The target is the EfeO-type cupredoxin-like domain-containing protein from Leucobacter, or possibly one domain of it.

Target sequence: MLAILLSVGLAGCAAGKPPVVPSDDDAKVAVTVRVVDNSFEPSEITIDAGQAVNWVFEGPSSEHDVVADDGSFVSELMRSGSYTHVFTDAGSFDYLCSTHPEMRGNVTVE

Starting minibinder sequence: DIRELERRLSLYDRVIELYRESGGRINFREYLSREEREEAIEILREKLEYLERQARSPAPSQIYRWIIELLRRVLEELERQ

All structures and effects on binding described here are a model's plausible estimates, and none has been measured.

Introduced together into the starting binder, p.Tyr12Phe and p.Tyr50Leu are a large predicted setback for binding. Tyr12, in the binder's first helix, hydrogen-bonds to the backbone of target Thr99, while Tyr50, in the second, rests against target Glu102. The swaps remove a hydroxyl at one site and an aromatic ring at the other, and the variant cannot be placed reliably on the target. Either loss could be responsible. The starting design remains the template, the best design so far, on which each step builds.

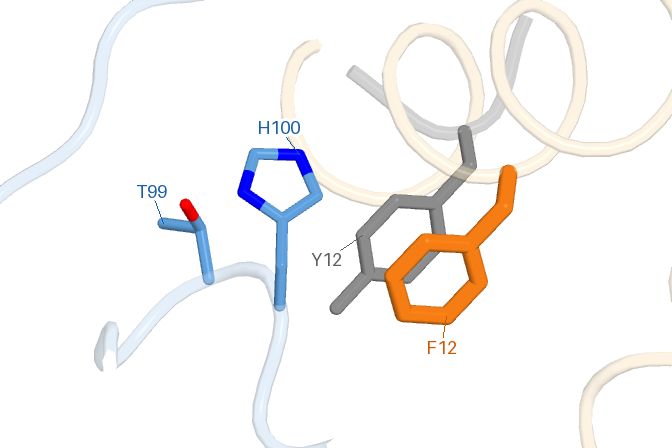
Binder swap p.Tyr12Phe beside target Thr99 and His100, with the old side chain in gray, the new one in orange and target residues in blue. These views use one predicted model apiece and draw its polar contacts as dashes; a bond that most other predictions lack is treated as absent in the text.

If p.Ile63Gln is applied to the binder's third helix, predicted binding goes up sharply. Isoleucine lies against target Pro18, Val67, Asp69 and Leu96. Glutamine keeps this company and adds hydrogen bonds to the backbone of target Ala68 and Asp69, suggesting that its amide satisfies polar groups a hydrocarbon cannot. The pose also shifts: binder Gln62 forms a backbone-to-backbone hydrogen bond with target Asp69, and binder Ile67 leaves target Leu96. This variant becomes the template.

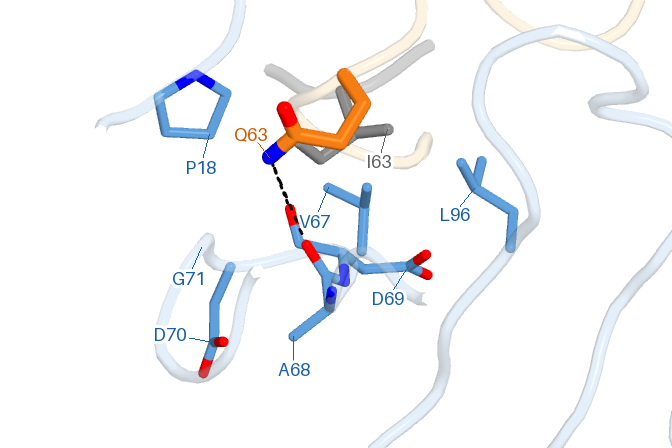
Binder swap p.Ile63Gln among target Pro18, Val67, Ala68, Asp69 and Leu96.

Combining p.Tyr50Trp and p.Gln62Pro yields a binder expected to grip the target more firmly than the template does. Tryptophan's broader ring covers target Pro101 as well as Glu102. Proline, at the start of the third helix, gives up the backbone hydrogen bond and a contact with target Asp70, and leans on Asp69, against which binder Ser61 and Gln63 no longer pack. Wider coverage or a stiffer helix start could explain the gain. Both swaps enter the template.

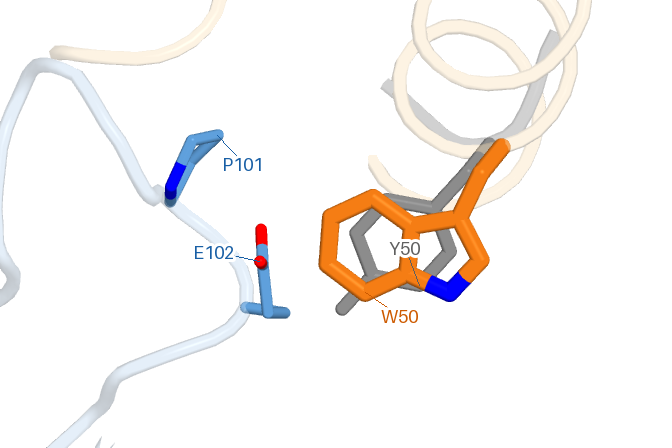
Binder swap p.Tyr50Trp beside target Pro101 and Glu102.

The next step pairs p.Asp13Met with p.Glu69Asp. The predicted outcome is a large loss of affinity. Asp13, in the binder's first helix, hydrogen-bonds to target Ser62 and His100; methionine touches both, and Thr99, without those bonds. Binder Glu69 only grazes target Cys13 and Ala15, and the shorter aspartate makes no lasting contact. Position 13 is the likelier cause, though the pairing leaves this open. Neither swap is kept.

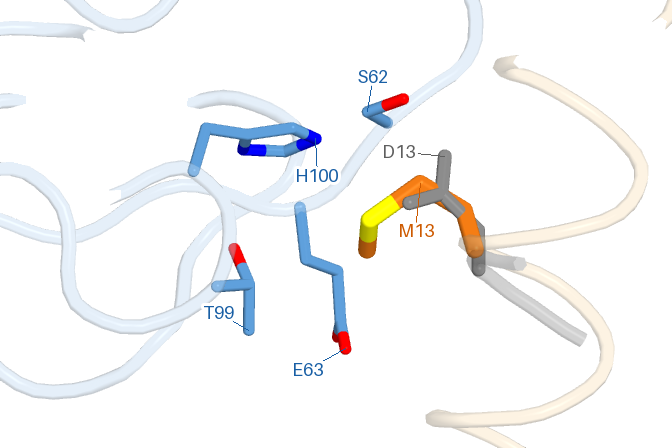
Binder swap p.Asp13Met near target Ser62, Thr99 and His100.

Introduced into the first helix, p.Arg14Lys is a neutral change for predicted binding. Neither side chain engages the target steadily, and the positive charge is preserved. The template keeps arginine.

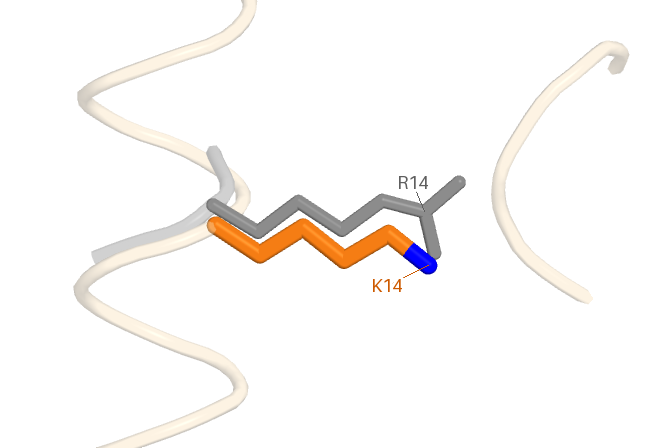
Binder swap p.Arg14Lys, with no target residue near enough to draw.

If p.Glu49Ala is applied to the second helix, computed binding stays about flat. Although next to binder Trp50, this position has no sustained contact with the target before or after, so its charge appears dispensable. The template is unchanged.

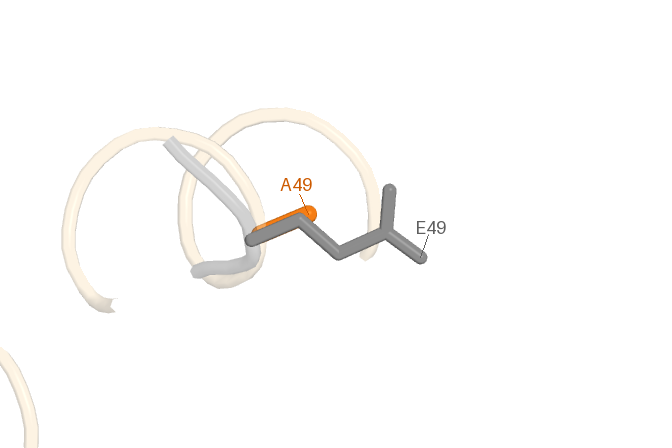
Binder swap p.Glu49Ala, with no target residue in drawing range.

The swap p.Leu5Ala yields a binder predicted to hold the target about as firmly as the template. Both residues, early in the first helix, stay clear of the interface, which probably explains why trimming the side chain matters little. Leucine stays.

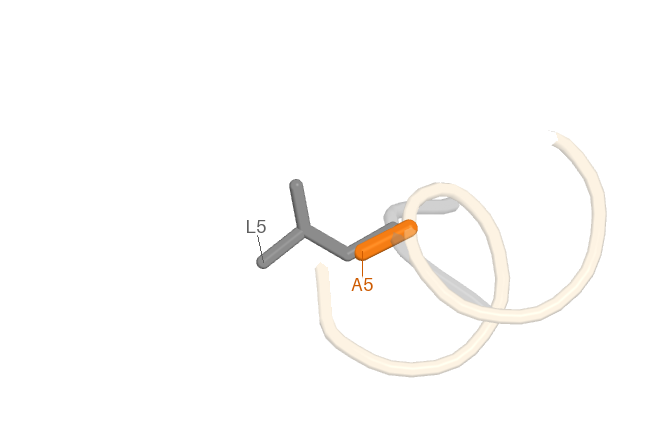
Binder swap p.Leu5Ala, with no target residue close enough to show.

For p.Gln63Asp, the predicted outcome is a steep loss of affinity. Glutamine's packing and its hydrogen bonds to the backbone of target Ala68 and Asp69 all disappear. Aspartate is shorter, cannot donate a hydrogen bond and brings negative charge toward target Asp69, any of which could exclude it. Binder Arg20 also loses its salt bridge to target Glu63, and binder Ile67 its contact with target Ser98. The template retains glutamine.

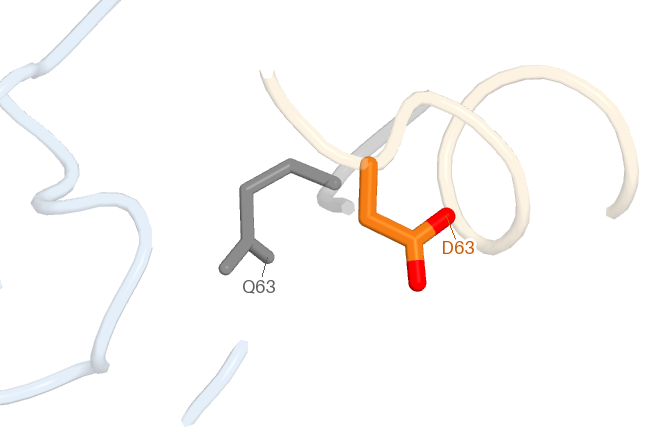
Binder swap p.Gln63Asp, with the old binder laid onto the new pose and no target residue near enough to draw.

Introduced together, p.Tyr12Phe and p.Lys47Arg are a predicted setback for binding. In the second helix, arginine preserves lysine's salt bridge to target Glu102 and adds a hydrogen bond to the backbone of target Thr99. Phenylalanine, however, loses tyrosine's bond to that backbone and its packing on target His100, and merely brushes Thr99. Binder Tyr64 newly touches target Pro101. The missing hydroxyl is a plausible cause, but arginine may contribute. Both swaps are dropped.

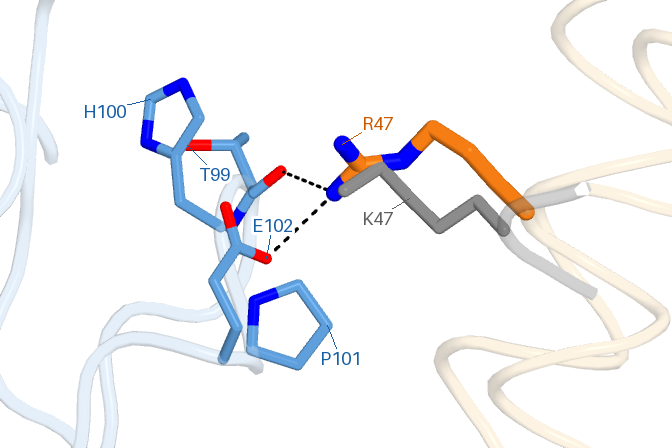
Binder swap p.Lys47Arg near target Thr99, His100, Pro101 and Glu102.

If p.Lys47Asp is applied to the template, predicted binding falls steeply. Lysine's positive charge pairs with target Glu102, whereas aspartate would set one carboxylate near another. The model finds no dependable arrangement for the complex, consistent with attraction turning into repulsion. Lysine stays.

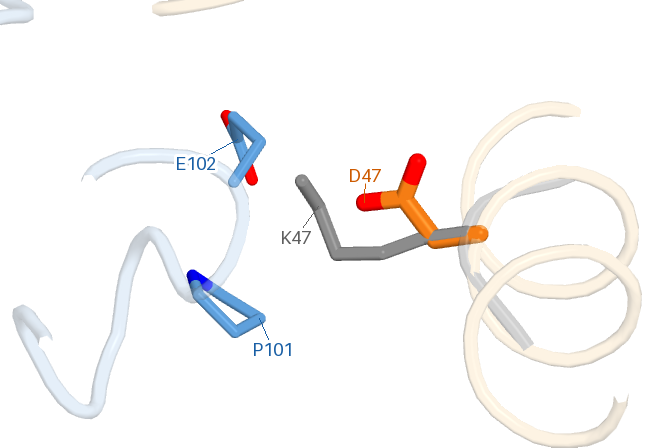
Binder swap p.Lys47Asp near target Pro101 and Glu102, with the variant laid onto the earlier design's pose.

The swap p.Gln63Phe yields a binder expected to grip far less firmly than the template. The ring touches target Pro18, Val67 and Asp69, but loses Leu96 and cannot reproduce glutamine's hydrogen bonds to the target backbone. Binder Trp66 also parts from target Pro18. Like isoleucine, phenylalanine seems to occupy the site without meeting its polar needs, and it is not kept.

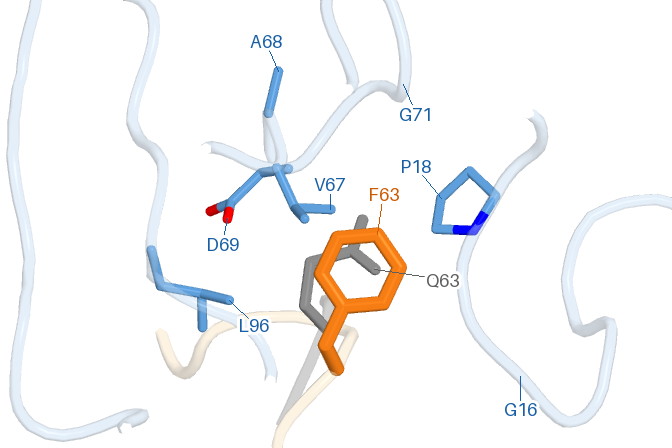
Binder swap p.Gln63Phe among target Pro18, Val67, Ala68, Asp69 and Leu96.

Next comes p.Asp13Phe. The predicted outcome is a large drop in affinity. Phenylalanine lies against target Ser62, Thr99 and His100 but forfeits aspartate's hydrogen bonds. A new salt bridge from binder Glu17 to target Arg79 and a contact between binder Tyr64 and target Pro101 do not compensate. This lone swap shows that position 13 matters in itself, probably through its polar bonds. The template keeps aspartate.

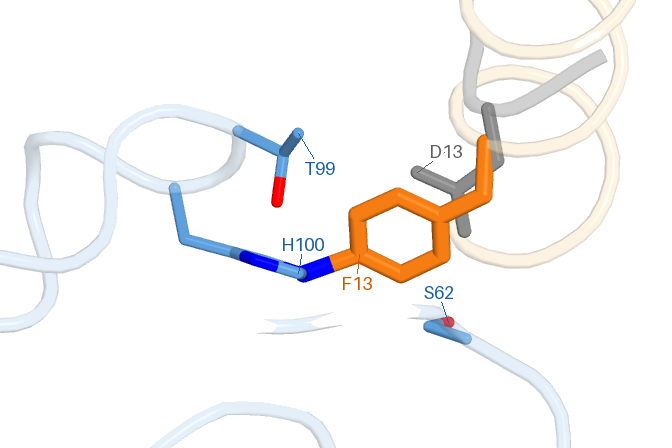
Binder swap p.Asp13Phe beside target Ser62, Thr99 and His100.

Introduced into the third helix, p.Tyr64Glu and p.Trp66Phe are a major setback for modelled binding. Glutamate forms a salt bridge with target Arg104, replacing tyrosine's hydrogen bond to it and packing against target Leu96. Tryptophan spans target Ala15, Gly16, Lys17, Pro18 and Ser98, while phenylalanine reaches only Ala15 and Gly16. Binder Arg56 gains a salt bridge to target Asp94, and contacts around target Asp69 rearrange, costing binder Ser61 its hydrogen bond. Lost aromatic surface may outweigh the new charge pairs, although the swaps cannot be judged separately. Neither is kept.

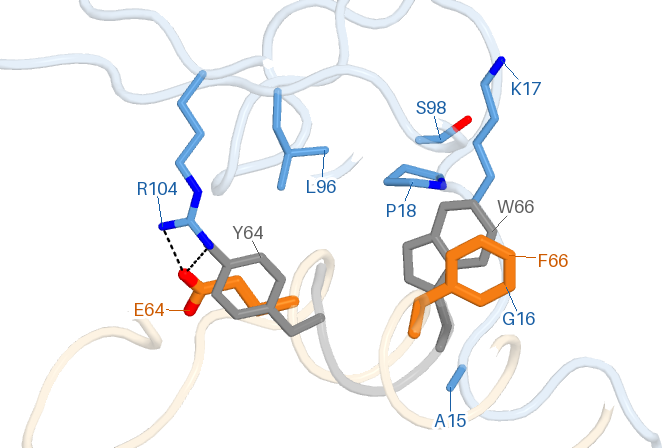
Binder swaps p.Tyr64Glu and p.Trp66Phe near target Ala15 to Pro18, Leu96, Ser98 and Arg104.

If p.Ile67His is applied to the same helix, binding is expected to fall sharply. Isoleucine nestles against target Leu96, Ser98 and Pro101. Histidine keeps Pro101 and hydrogen-bonds to the Ser98 backbone, but loses Leu96. Binder Trp66 leaves target Pro18, while binder Tyr64 gains Pro101. This patch apparently values a snug nonpolar fit above an added hydrogen bond, and isoleucine stays.

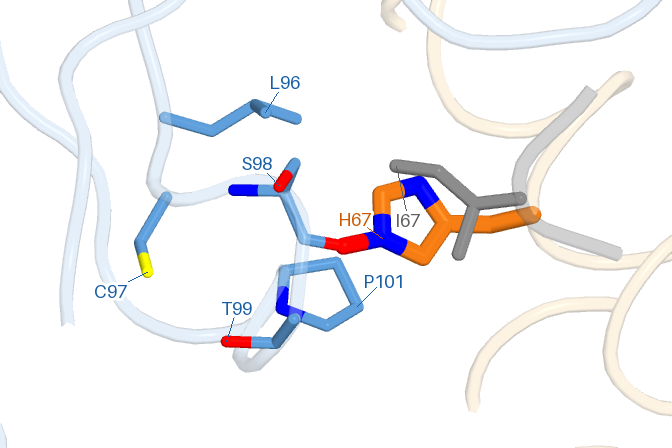
Binder swap p.Ile67His beside target Leu96, Ser98 and Pro101.

Together, p.Asp13His and p.Arg73Val yield a binder with a much weaker predicted grip than the template. Histidine, though polar, only rests against target Ser62 and His100, without aspartate's hydrogen bonds. Binder Glu17 and Tyr64 again pick up target Arg79 and Pro101, respectively. Position 73, in the third helix, has no steady target contact as either residue, so suspicion falls mainly on position 13. The template is unchanged.

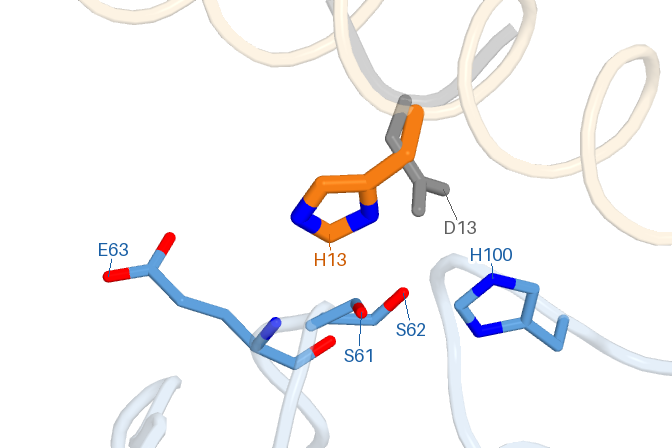
Binder swap p.Asp13His near target Ser62 and His100.

For p.Leu51Phe, the predicted outcome is a large loss of affinity. Both side chains reach from the second helix to target Pro101, but with phenylalanine, neighbouring Trp50 loses target Glu102. Binder Asp13 gains packing on target His100, and binder Glu17 pairs with target Arg79. The ring may crowd its neighbour, though these contacts hardly explain so large a loss. Leucine stays.

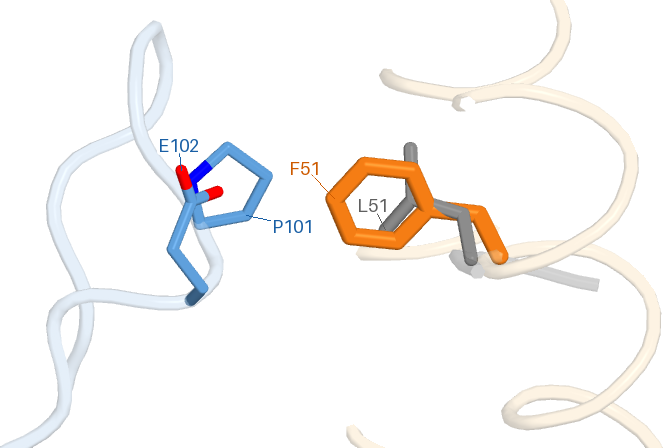
Binder swap p.Leu51Phe beside target Pro101 and Glu102.

Introduced into the third helix, p.Glu69Arg and p.Arg73Gln are neutral for predicted binding. Binder position 69 goes from skimming target Cys13 and Ala15 to skimming Ala14 and Ala15, and position 73 still has no steady partner. Even a charge reversal seems tolerated at this edge, but neither swap is adopted.

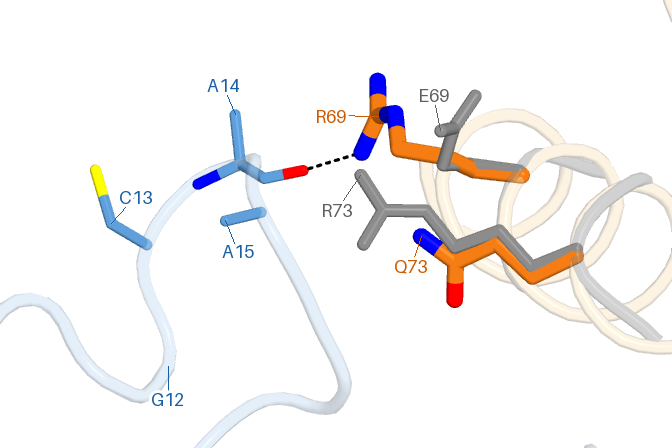
Binder swaps p.Glu69Arg and p.Arg73Gln, with target Cys13, Ala14 and Ala15.

If p.Pro58Glu and p.Ser61Trp are applied to the loop before the third helix, computed binding goes down steeply. Position 58 makes no lasting target contact either way. Tryptophan trades serine's hydrogen bond to target Asp69 for packing against Asp69, Asp94 and Arg104, and binder Tyr64 gains target Pro101. The lost bond, the added bulk or a loop loosened without proline could each be to blame. The template keeps its loop.

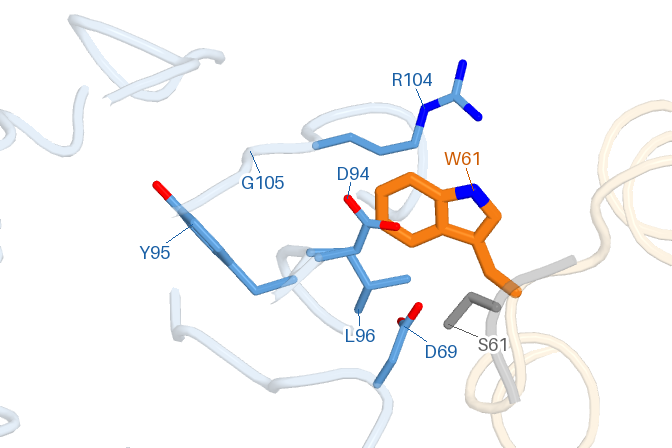
Binder swap p.Ser61Trp near target Asp69, Asp94 and Arg104.

Pairing p.Lys47Glu with p.Ser61Trp yields a binder predicted to grip far less firmly than the template. Lysine's salt bridge to target Glu102 and serine's hydrogen bond to target Asp69 are both at stake, and no trustworthy pose emerges. Trp61 still allowed a pose in the previous step, whereas Asp47 alone did not, pointing tentatively to the negative charge at position 47. Neither swap is kept.

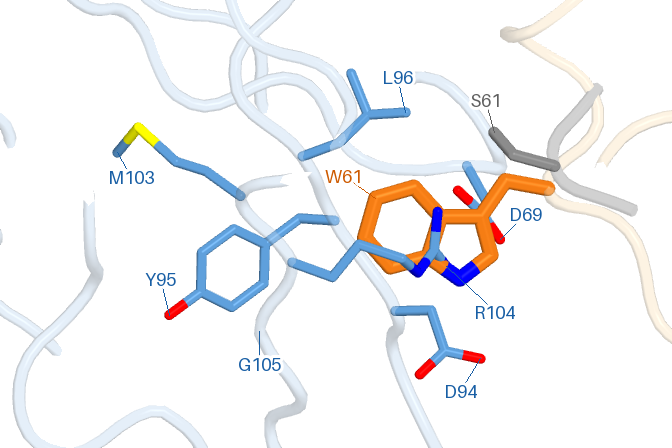
Binder swap p.Ser61Trp near target Asp69, Asp94 and Arg104, with the variant laid onto the earlier design's pose.

The best design overall carries p.Tyr50Trp, p.Gln62Pro and p.Ile63Gln. It is predicted to bind far better than the starting design, and its interface is modelled with confidence.

Final minibinder sequence: DIRELERRLSLYDRVIELYRESGGRINFREYLSREEREEAIEILREKLEWLERQARSPAPSPQYRWIIELLRRVLEELERQ

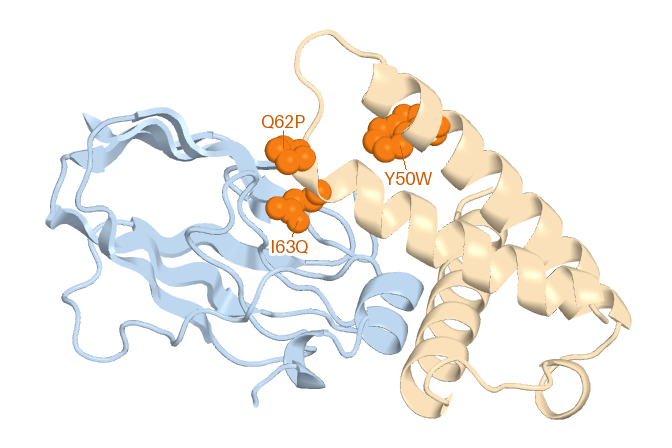
The whole final complex, with the target in pale blue, the binder in pale orange and side chains that differ from the start as orange spheres.

For this target, the predictions favor well-placed polar groups among closely fitted nonpolar ones. The clearest preferences are for glutamine at binder position 63, reaching the backbone of target Ala68 and Asp69; aspartate at 13, bonding to target Ser62 and His100; and a positive charge at 47, facing target Glu102. Binder Ile67 and Leu51 supply aliphatic surface against target Pro101, with Ile67 also covering Leu96.

Evidence from paired swaps, and therefore less certain, favors binder Tyr12 for the backbone of target Thr99, Trp50 over target Pro101 and Glu102, Tyr64 beside target Leu96 and Arg104, and Trp66 across target Ala15 to Pro18. It also supports binder Ser61 and Pro62 next to target Asp69. Binder Arg20 pairs with target Glu63 and touches Leu77, but is never varied.

The predictions disfavor acids at binder position 47, aspartate or purely nonpolar side chains at 63, bulky replacements at 13, phenylalanine at 51 and histidine at 67. Positions 5, 14, 49, 69 and 73 each accept at least one swap with little effect. Across the interface, an added contact is no guarantee of stronger predicted binding, especially when it costs an existing hydrogen bond or a close fit.